Interviewer: A tyrosine sits on one helix of our target, a Spirochaetota 3-dehydroquinate dehydratase, beside a strand rich in isoleucine.

The target is: MKKIHIVNGPNISHLHLREPEYYKNISLVDIENALNEFIIAKHFTNIDLAFFQSNSEGDIIKYLLDNLSNLDALIINPAAYSHYSLAISDTLAILKNQNKVIAEVHISNIFGREEDRKVSITAKYADIIIIGAGVEGYKLALEYISER

The starting binder is: MATIYLFLQYEGEVLSAEKVREVVEDALPEDASIDGVSPEKDEGEYVFEVEIDVDVEDEEELNEVILKLFREIREEFGEDDLKLIIKIELDSN

Modelled complex:
Amino acid sequence: MKKIHIVNGPNISHLHLREPEYYKNISLVDIENALNEFIIAKHFTNIDLAFFQSNSEGDIIKYLLDNLSNLDALIINPAAYSHYSLAISDTLAILKNQNKVIAEVHISNIFGREEDRKVSITAKYADIIIIGAGVEGYKLALEYISER
Amino acid sequence: MATIYLFLQYEGEVLSAEKVREVVEDALPEDASIDGVSPEKDEGEYVFEVEIDVDVEDEEELNEVILKLFREIREEFGEDDLKLIIKIELDSN
Repeated sequence: MKKIHIVNGPNISHLHLREPEYYKNISLVDIENALNEFIIAKHFTNIDLAFFQSNSEGDIIKYLLDNLSNLDALIINPAAYSHYSLAISDTLAILKNQNKVIAEVHISNIFGREEDRKVSITAKYADIIIIGAGVEGYKLALEYISER
Repeated sequence: MATIYLFLQYEGEVLSAEKVREVVEDALPEDASIDGVSPEKDEGEYVFEVEIDVDVEDEEELNEVILKLFREIREEFGEDDLKLIIKIELDSN
């Protein structure tokens, strides 16, 4: 049983407010349902998913450390924290040192025109980074992890 | 109708743009094309940017292209020294 945790950072619970034309009906529950349905459709009988979301840097860190022994792989959308959170990046270093697989996902193109958003500090410890694929980015990360 | 920007960061043996292009091209469907392979060196690490144009009908077809890329790249270069960054741009212009 491969234990995969999906962690979403700030504001991901309110996607419709960021991109209302394409995401006005998308919720965290819709993402969770899509991933759970994807596992069934792909016949991934050896995968167990856990979901967590918080706007708090500290909550994300505590969640990852509390689940360190019960986590084989992490799919994380750190949102804005990807650009400046050394604290989350340091936590990801711990996971990497414990040989966990880390995939970073961004629903939209976060590397737009702003210079401050062209850098992902959390990506340093990610094995794969998927940007701009919408909800499909989570499925791609999941399949990447599952095909090891 | 989609563009895949693939960034391949590899800490292993020295890679050539030709080798990267060969591996990526072999993984692509017939109606996809590589617009360019740009080698960059960033603080002792090699980073290759591969721009790929793909004519796909839907997200499922695009995902299958991307997953095949992941498989072929991982098989050729291994996973211990490899980092992949995938940026997807749907043609809306």

How do they meet?

Designer: Every structure and binding outcome here is a computational prediction, not a measurement. The binder's fourth strand pairs with target residues 127 to 131, while its second helix lies against the target helix carrying that tyrosine, Y144. Contact residues numbered above 100 are the target's; the others are the binder's.

Interviewer: Say we introduce E to Q at position 79 and I to L at position 86. Gain, loss, or no change?

Designer: A predicted loss. L86 keeps the strand pairing and reaches I130, but neutral Q79, in a loop, gives up the salt bridge to R148, apparently with nothing to replace it.

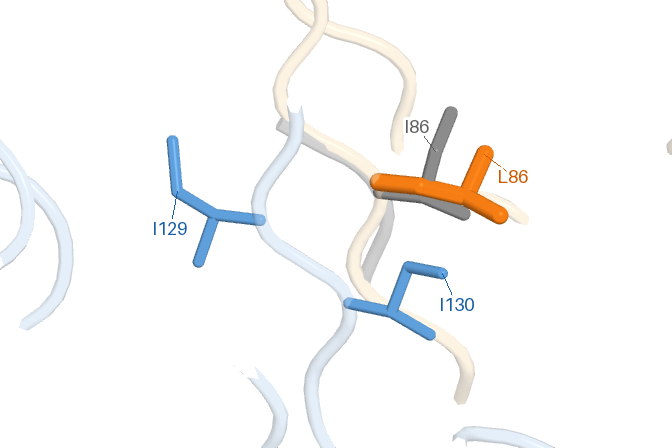
I to L at position 86 near target I129 and I130, with the old side chain gray, the new orange and the target blue. Dashes in these pictures mark polar contacts in a single prediction; the discussion ignores those that don't recur across predictions.

Interviewer: Sort K to W at position 83 with I to F at position 88: stronger, weaker, or unchanged?

Designer: Predicted far weaker, with no reliable placement of the binder. K83 normally hydrogen-bonds to the backbone of A123 and K124, and I88 rests on A133. Large rings may crowd the paired strand.

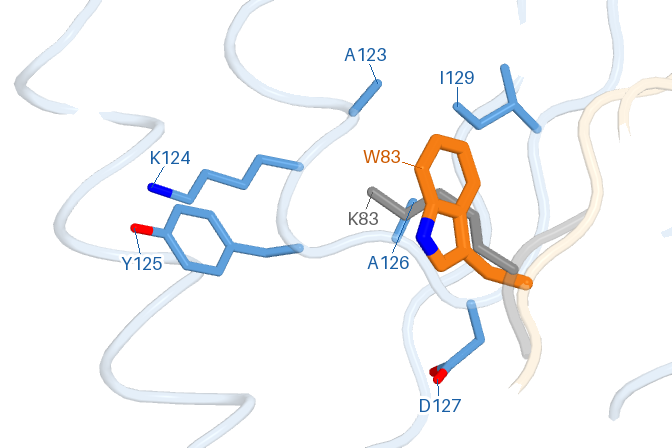
K to W at position 83 near target A123, K124 and I129.

Interviewer: Does E to I at position 64 with I to S at position 85 reduce affinity?

Designer: Yes, in the prediction. Neither residue at helix position 64 holds a target contact. S85 still touches I129, but a small polar side chain probably covers it poorly.

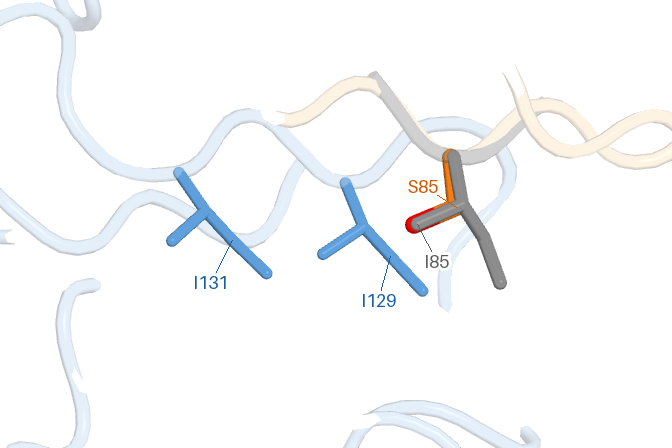
I to S at position 85 near target I129 and I131.

Interviewer: Suppose we have I to H at position 66 and F to V at position 70. A poorer binder?

Designer: Much poorer, as modelled, with no dependable complex. On the helix, I66 covers L140, and F70 covers I128 and Y144. Adding polarity and removing bulk plausibly spoils this hydrophobic patch.

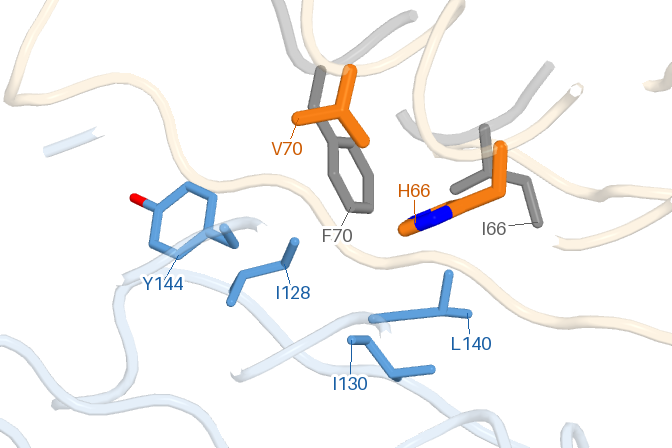
I to H at position 66 and F to V at position 70 near target I128, L140 and Y144.

Interviewer: Which way do E to L at position 79 and K to I at position 87 push binding?

Designer: Upward, by prediction, making this the best design so far. L79 trades its salt bridge for packing against Y144, E147 and R148, while D80 takes over pairing with R148. On the strand, I87 keeps I131 and exchanges N109 for F111. Both mutations seem to supply useful nonpolar surface.

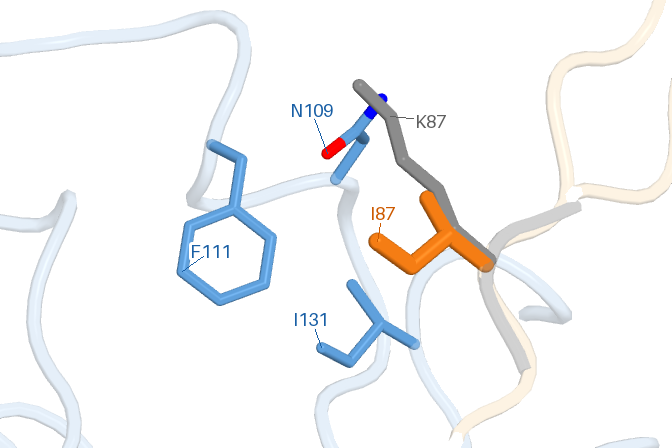
K to I at position 87 near target N109, F111 and I131.

Interviewer: Building on that, do L to F at position 84 and E to D at position 89 raise, lower, or preserve binding?

Designer: They lower predicted binding. F84 keeps the backbone pairing but loses leucine's contacts with I128 and Y144, perhaps through poor fit. The shorter D89 drops a hydrogen bond to N109.

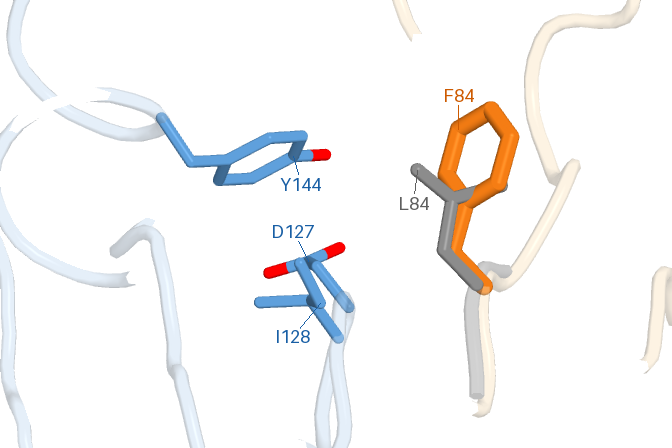
L to F at position 84 near target I128 and Y144.

Interviewer: Take E to Q at position 59 and D to L at position 80. Gain, loss, or neither?

Designer: A computed loss. Q59 still touches E136 from the helix, but L80 cannot bridge to R148, and L79 and L84 slip off Y144. The loop's charge may help seat its neighbours.

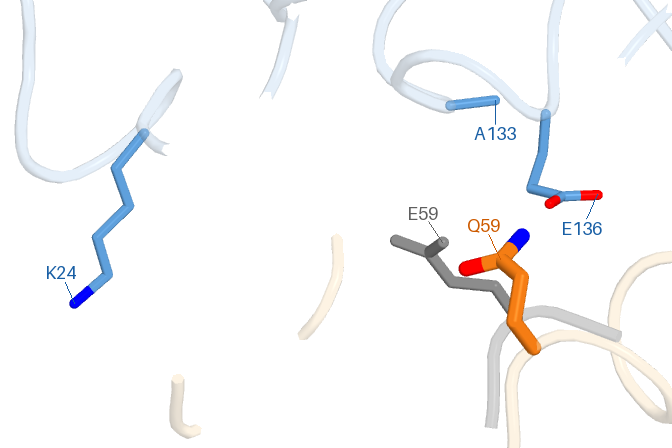
E to Q at position 59 near target A133 and E136.

Interviewer: Where do E to D at position 59 and L to I at position 67 fall: stronger, weaker, or unchanged?

Designer: Predicted stronger, so both carry into the best design so far. I67 meets E143 from the helix as leucine does, and D59 stays against E136 despite their like charges. These contacts don't explain the gain.

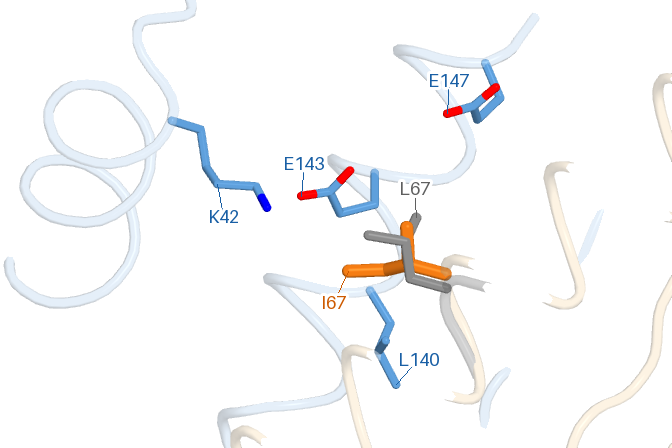
L to I at position 67 near target L140 and E143.

Interviewer: Does F to L at position 70 with L to I at position 84 reduce affinity?

Designer: Yes, as modelled. Both positions keep I128 but lose Y144, and position 70 also loses E143. Reaching the tyrosine seems to depend on shape as well as hydrophobicity.

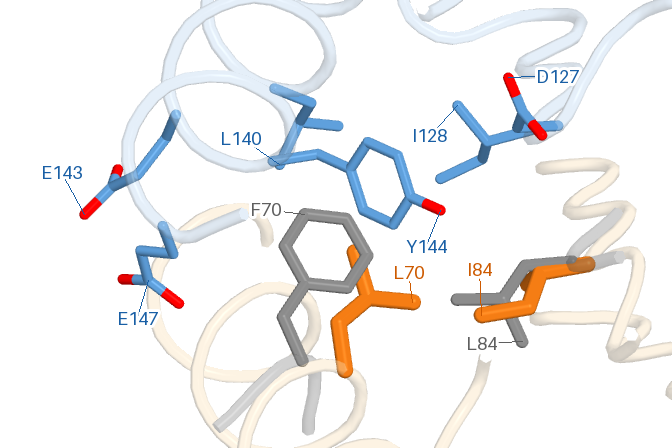
F to L at position 70 and L to I at position 84 near target I128, E143 and Y144.

Interviewer: Suppose the next round has D to K at position 59 and L to E at position 79. A poorer binder?

Designer: Predicted poorer, yes. K59 removes the like-charge pairing but forms no salt bridge with E136. E79 touches only R148, giving up Y144 and E147, which again suggests leucine suits this loop.

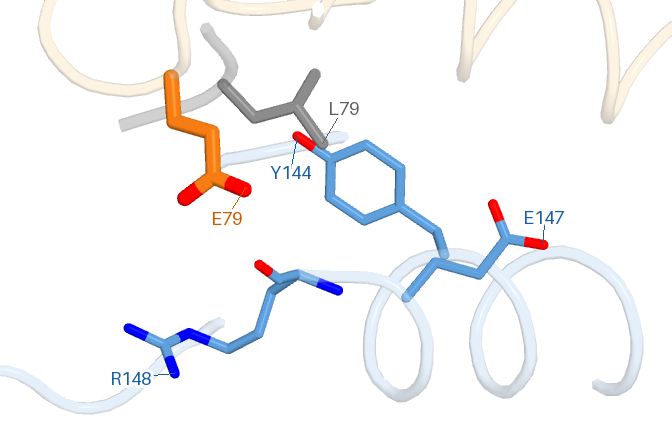
L to E at position 79 near target Y144, E147 and R148.

Interviewer: Which way do N to A at position 63 and L to I at position 84 move binding?

Designer: Downward, in the model. On the helix, A63 still touches E136 and L140 but cannot make asparagine's hydrogen bond to E136. I84 again misses Y144. Either loss could matter.

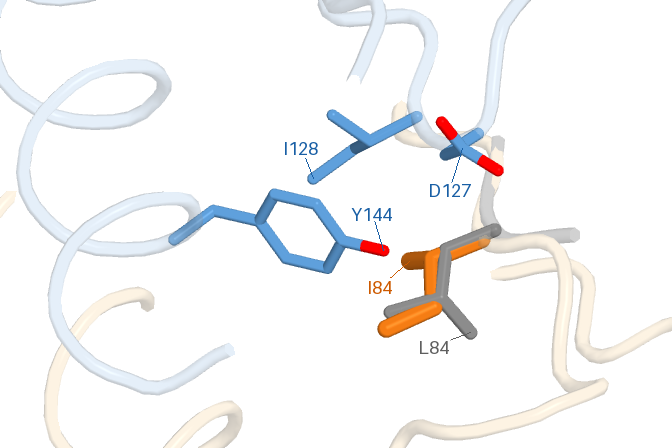
L to I at position 84 near target I128 and Y144.

Interviewer: Do L to I at position 84 and I to V at position 88 raise, lower, or preserve binding?

Designer: They sharply lower predicted binding. V88 keeps A133 and adds G132, but I84 loses both I128 and Y144, and I87 leaves F111. The strand stays paired, so its side-chain fit may be at fault.

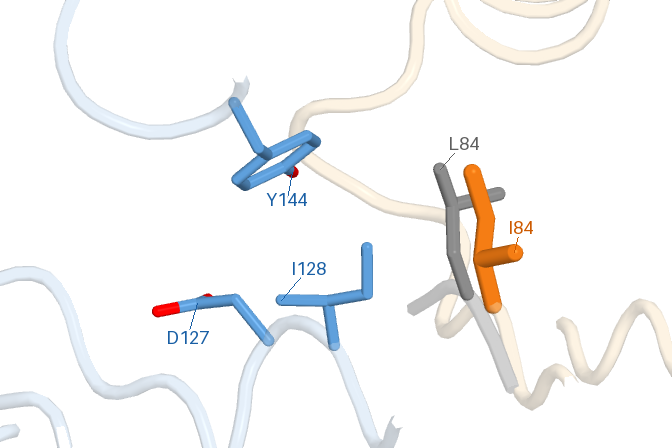
L to I at position 84 beside target D127, I128 and Y144.

Interviewer: Say we combine L to I at position 84 with E to D at position 89. Gain, loss, or neither?

Designer: An expected loss. D89 gives up only a faint touch on N109, while I84 loses I128 and Y144. That points toward position 84, though it never changes alone.

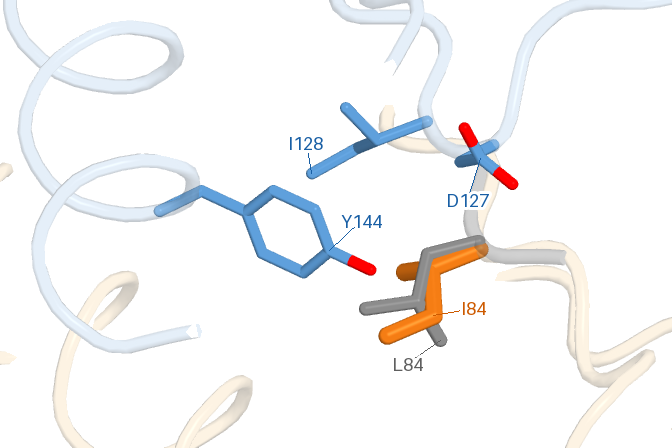
L to I at position 84 with target I128 and Y144.

Interviewer: Sort K to W at position 83 with I to Y at position 86: stronger, weaker, or unchanged?

Designer: Predicted far weaker, with no trustworthy arrangement. Tryptophan again removes lysine's hydrogen-bonding tip, and tyrosine may crowd the spot where I86 pairs with I129 and I131.

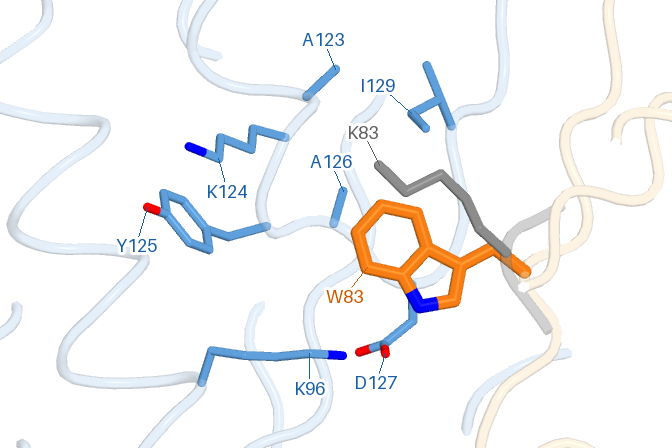
K to W at position 83, laid onto the earlier design's pose, near target A123, K124 and I129.

Interviewer: Does R to H at position 71 with L to D at position 82 reduce affinity?

Designer: Greatly, by prediction, and the binder sits differently. R71's salt bridge from the helix to E147 disappears, and H71 only grazes F111. Loop position 82 goes from brushing D127 and Y144 to brushing G132. An acid near D127 may be unwelcome.

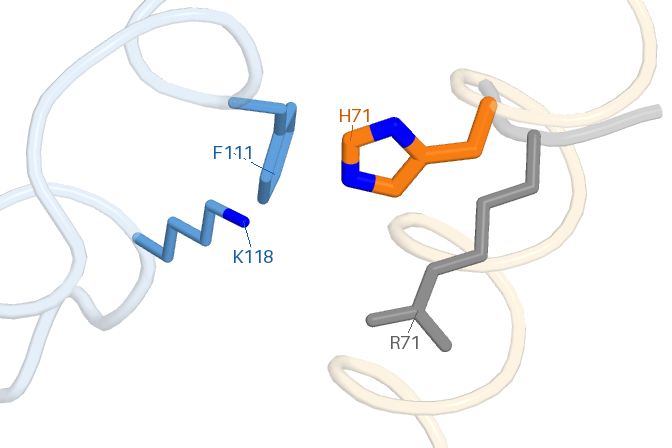
R to H at position 71, with the old binder laid onto the new pose, near target F111 and K118.

Interviewer: Suppose we have F to Y at position 70 and R to K at position 74. A poorer binder?

Designer: Far poorer, as computed. Y70 keeps Y144 but loses I128 and E143, perhaps because its hydroxyl fits badly. On the same helix, K74 still hydrogen-bonds to E147's backbone but lacks arginine's salt bridge and packing.

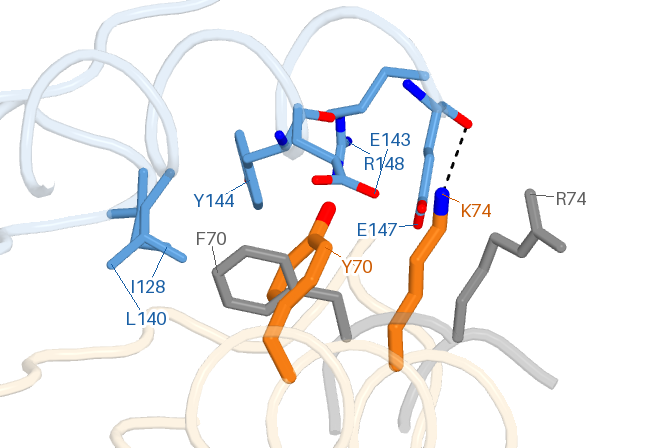
F to Y at position 70 and R to K at position 74 near target I128, Y144 and E147.

Interviewer: Which way do I to H at position 66 and L to H at position 84 push binding?

Designer: Steeply down in the prediction, leaving the binder's placement uncertain. Polar rings replace side chains covering L140, I128 and Y144, probably a poor match for that surface.

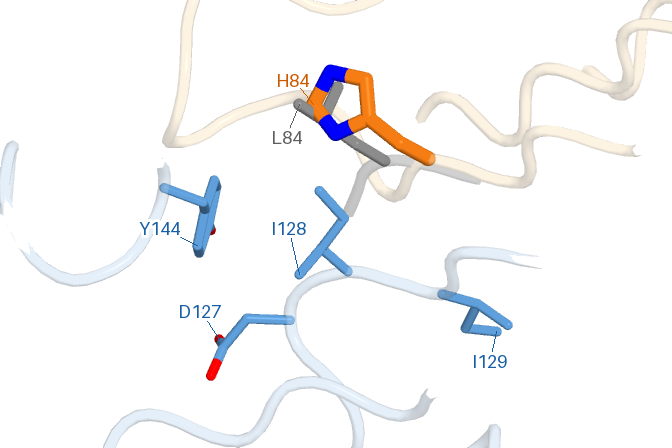
L to H at position 84 near target I128 and Y144.

Interviewer: Which design comes out best?

Designer: The one carrying D59, I67, L79 and I87, predicted to bind far better than the start, with a confidently modelled interface.

Its sequence is: MATIYLFLQYEGEVLSAEKVREVVEDALPEDASIDGVSPEKDEGEYVFEVEIDVDVEDDEELNEVIIKLFREIREEFGLDDLKLIIIIELDSN

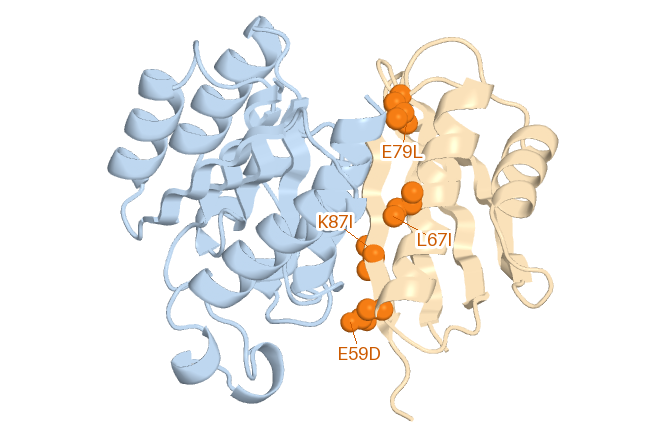
The final complex, target pale blue and binder pale orange, with side chains that differ from the start as orange spheres.

Interviewer: What does this target want from a binder?

Designer: The predictions favor a strand paired through L84, I86 and I88, with I85 against I129 and I87 against F111 and I131. They favor nonpolar cover over L140, I128 and Y144 from I66, F70, L79 and L84. Around that belong polar partners: N63 for E136, R71 and R74 for E147, D80 for R148, and K83 for the target's backbone.

Mutations come in pairs, so individual credit is uncertain. Still, the predictions argue against aromatic rings on the strand, polar groups in the hydrophobic patch, and assuming that similar side chains are interchangeable at 70 or 84.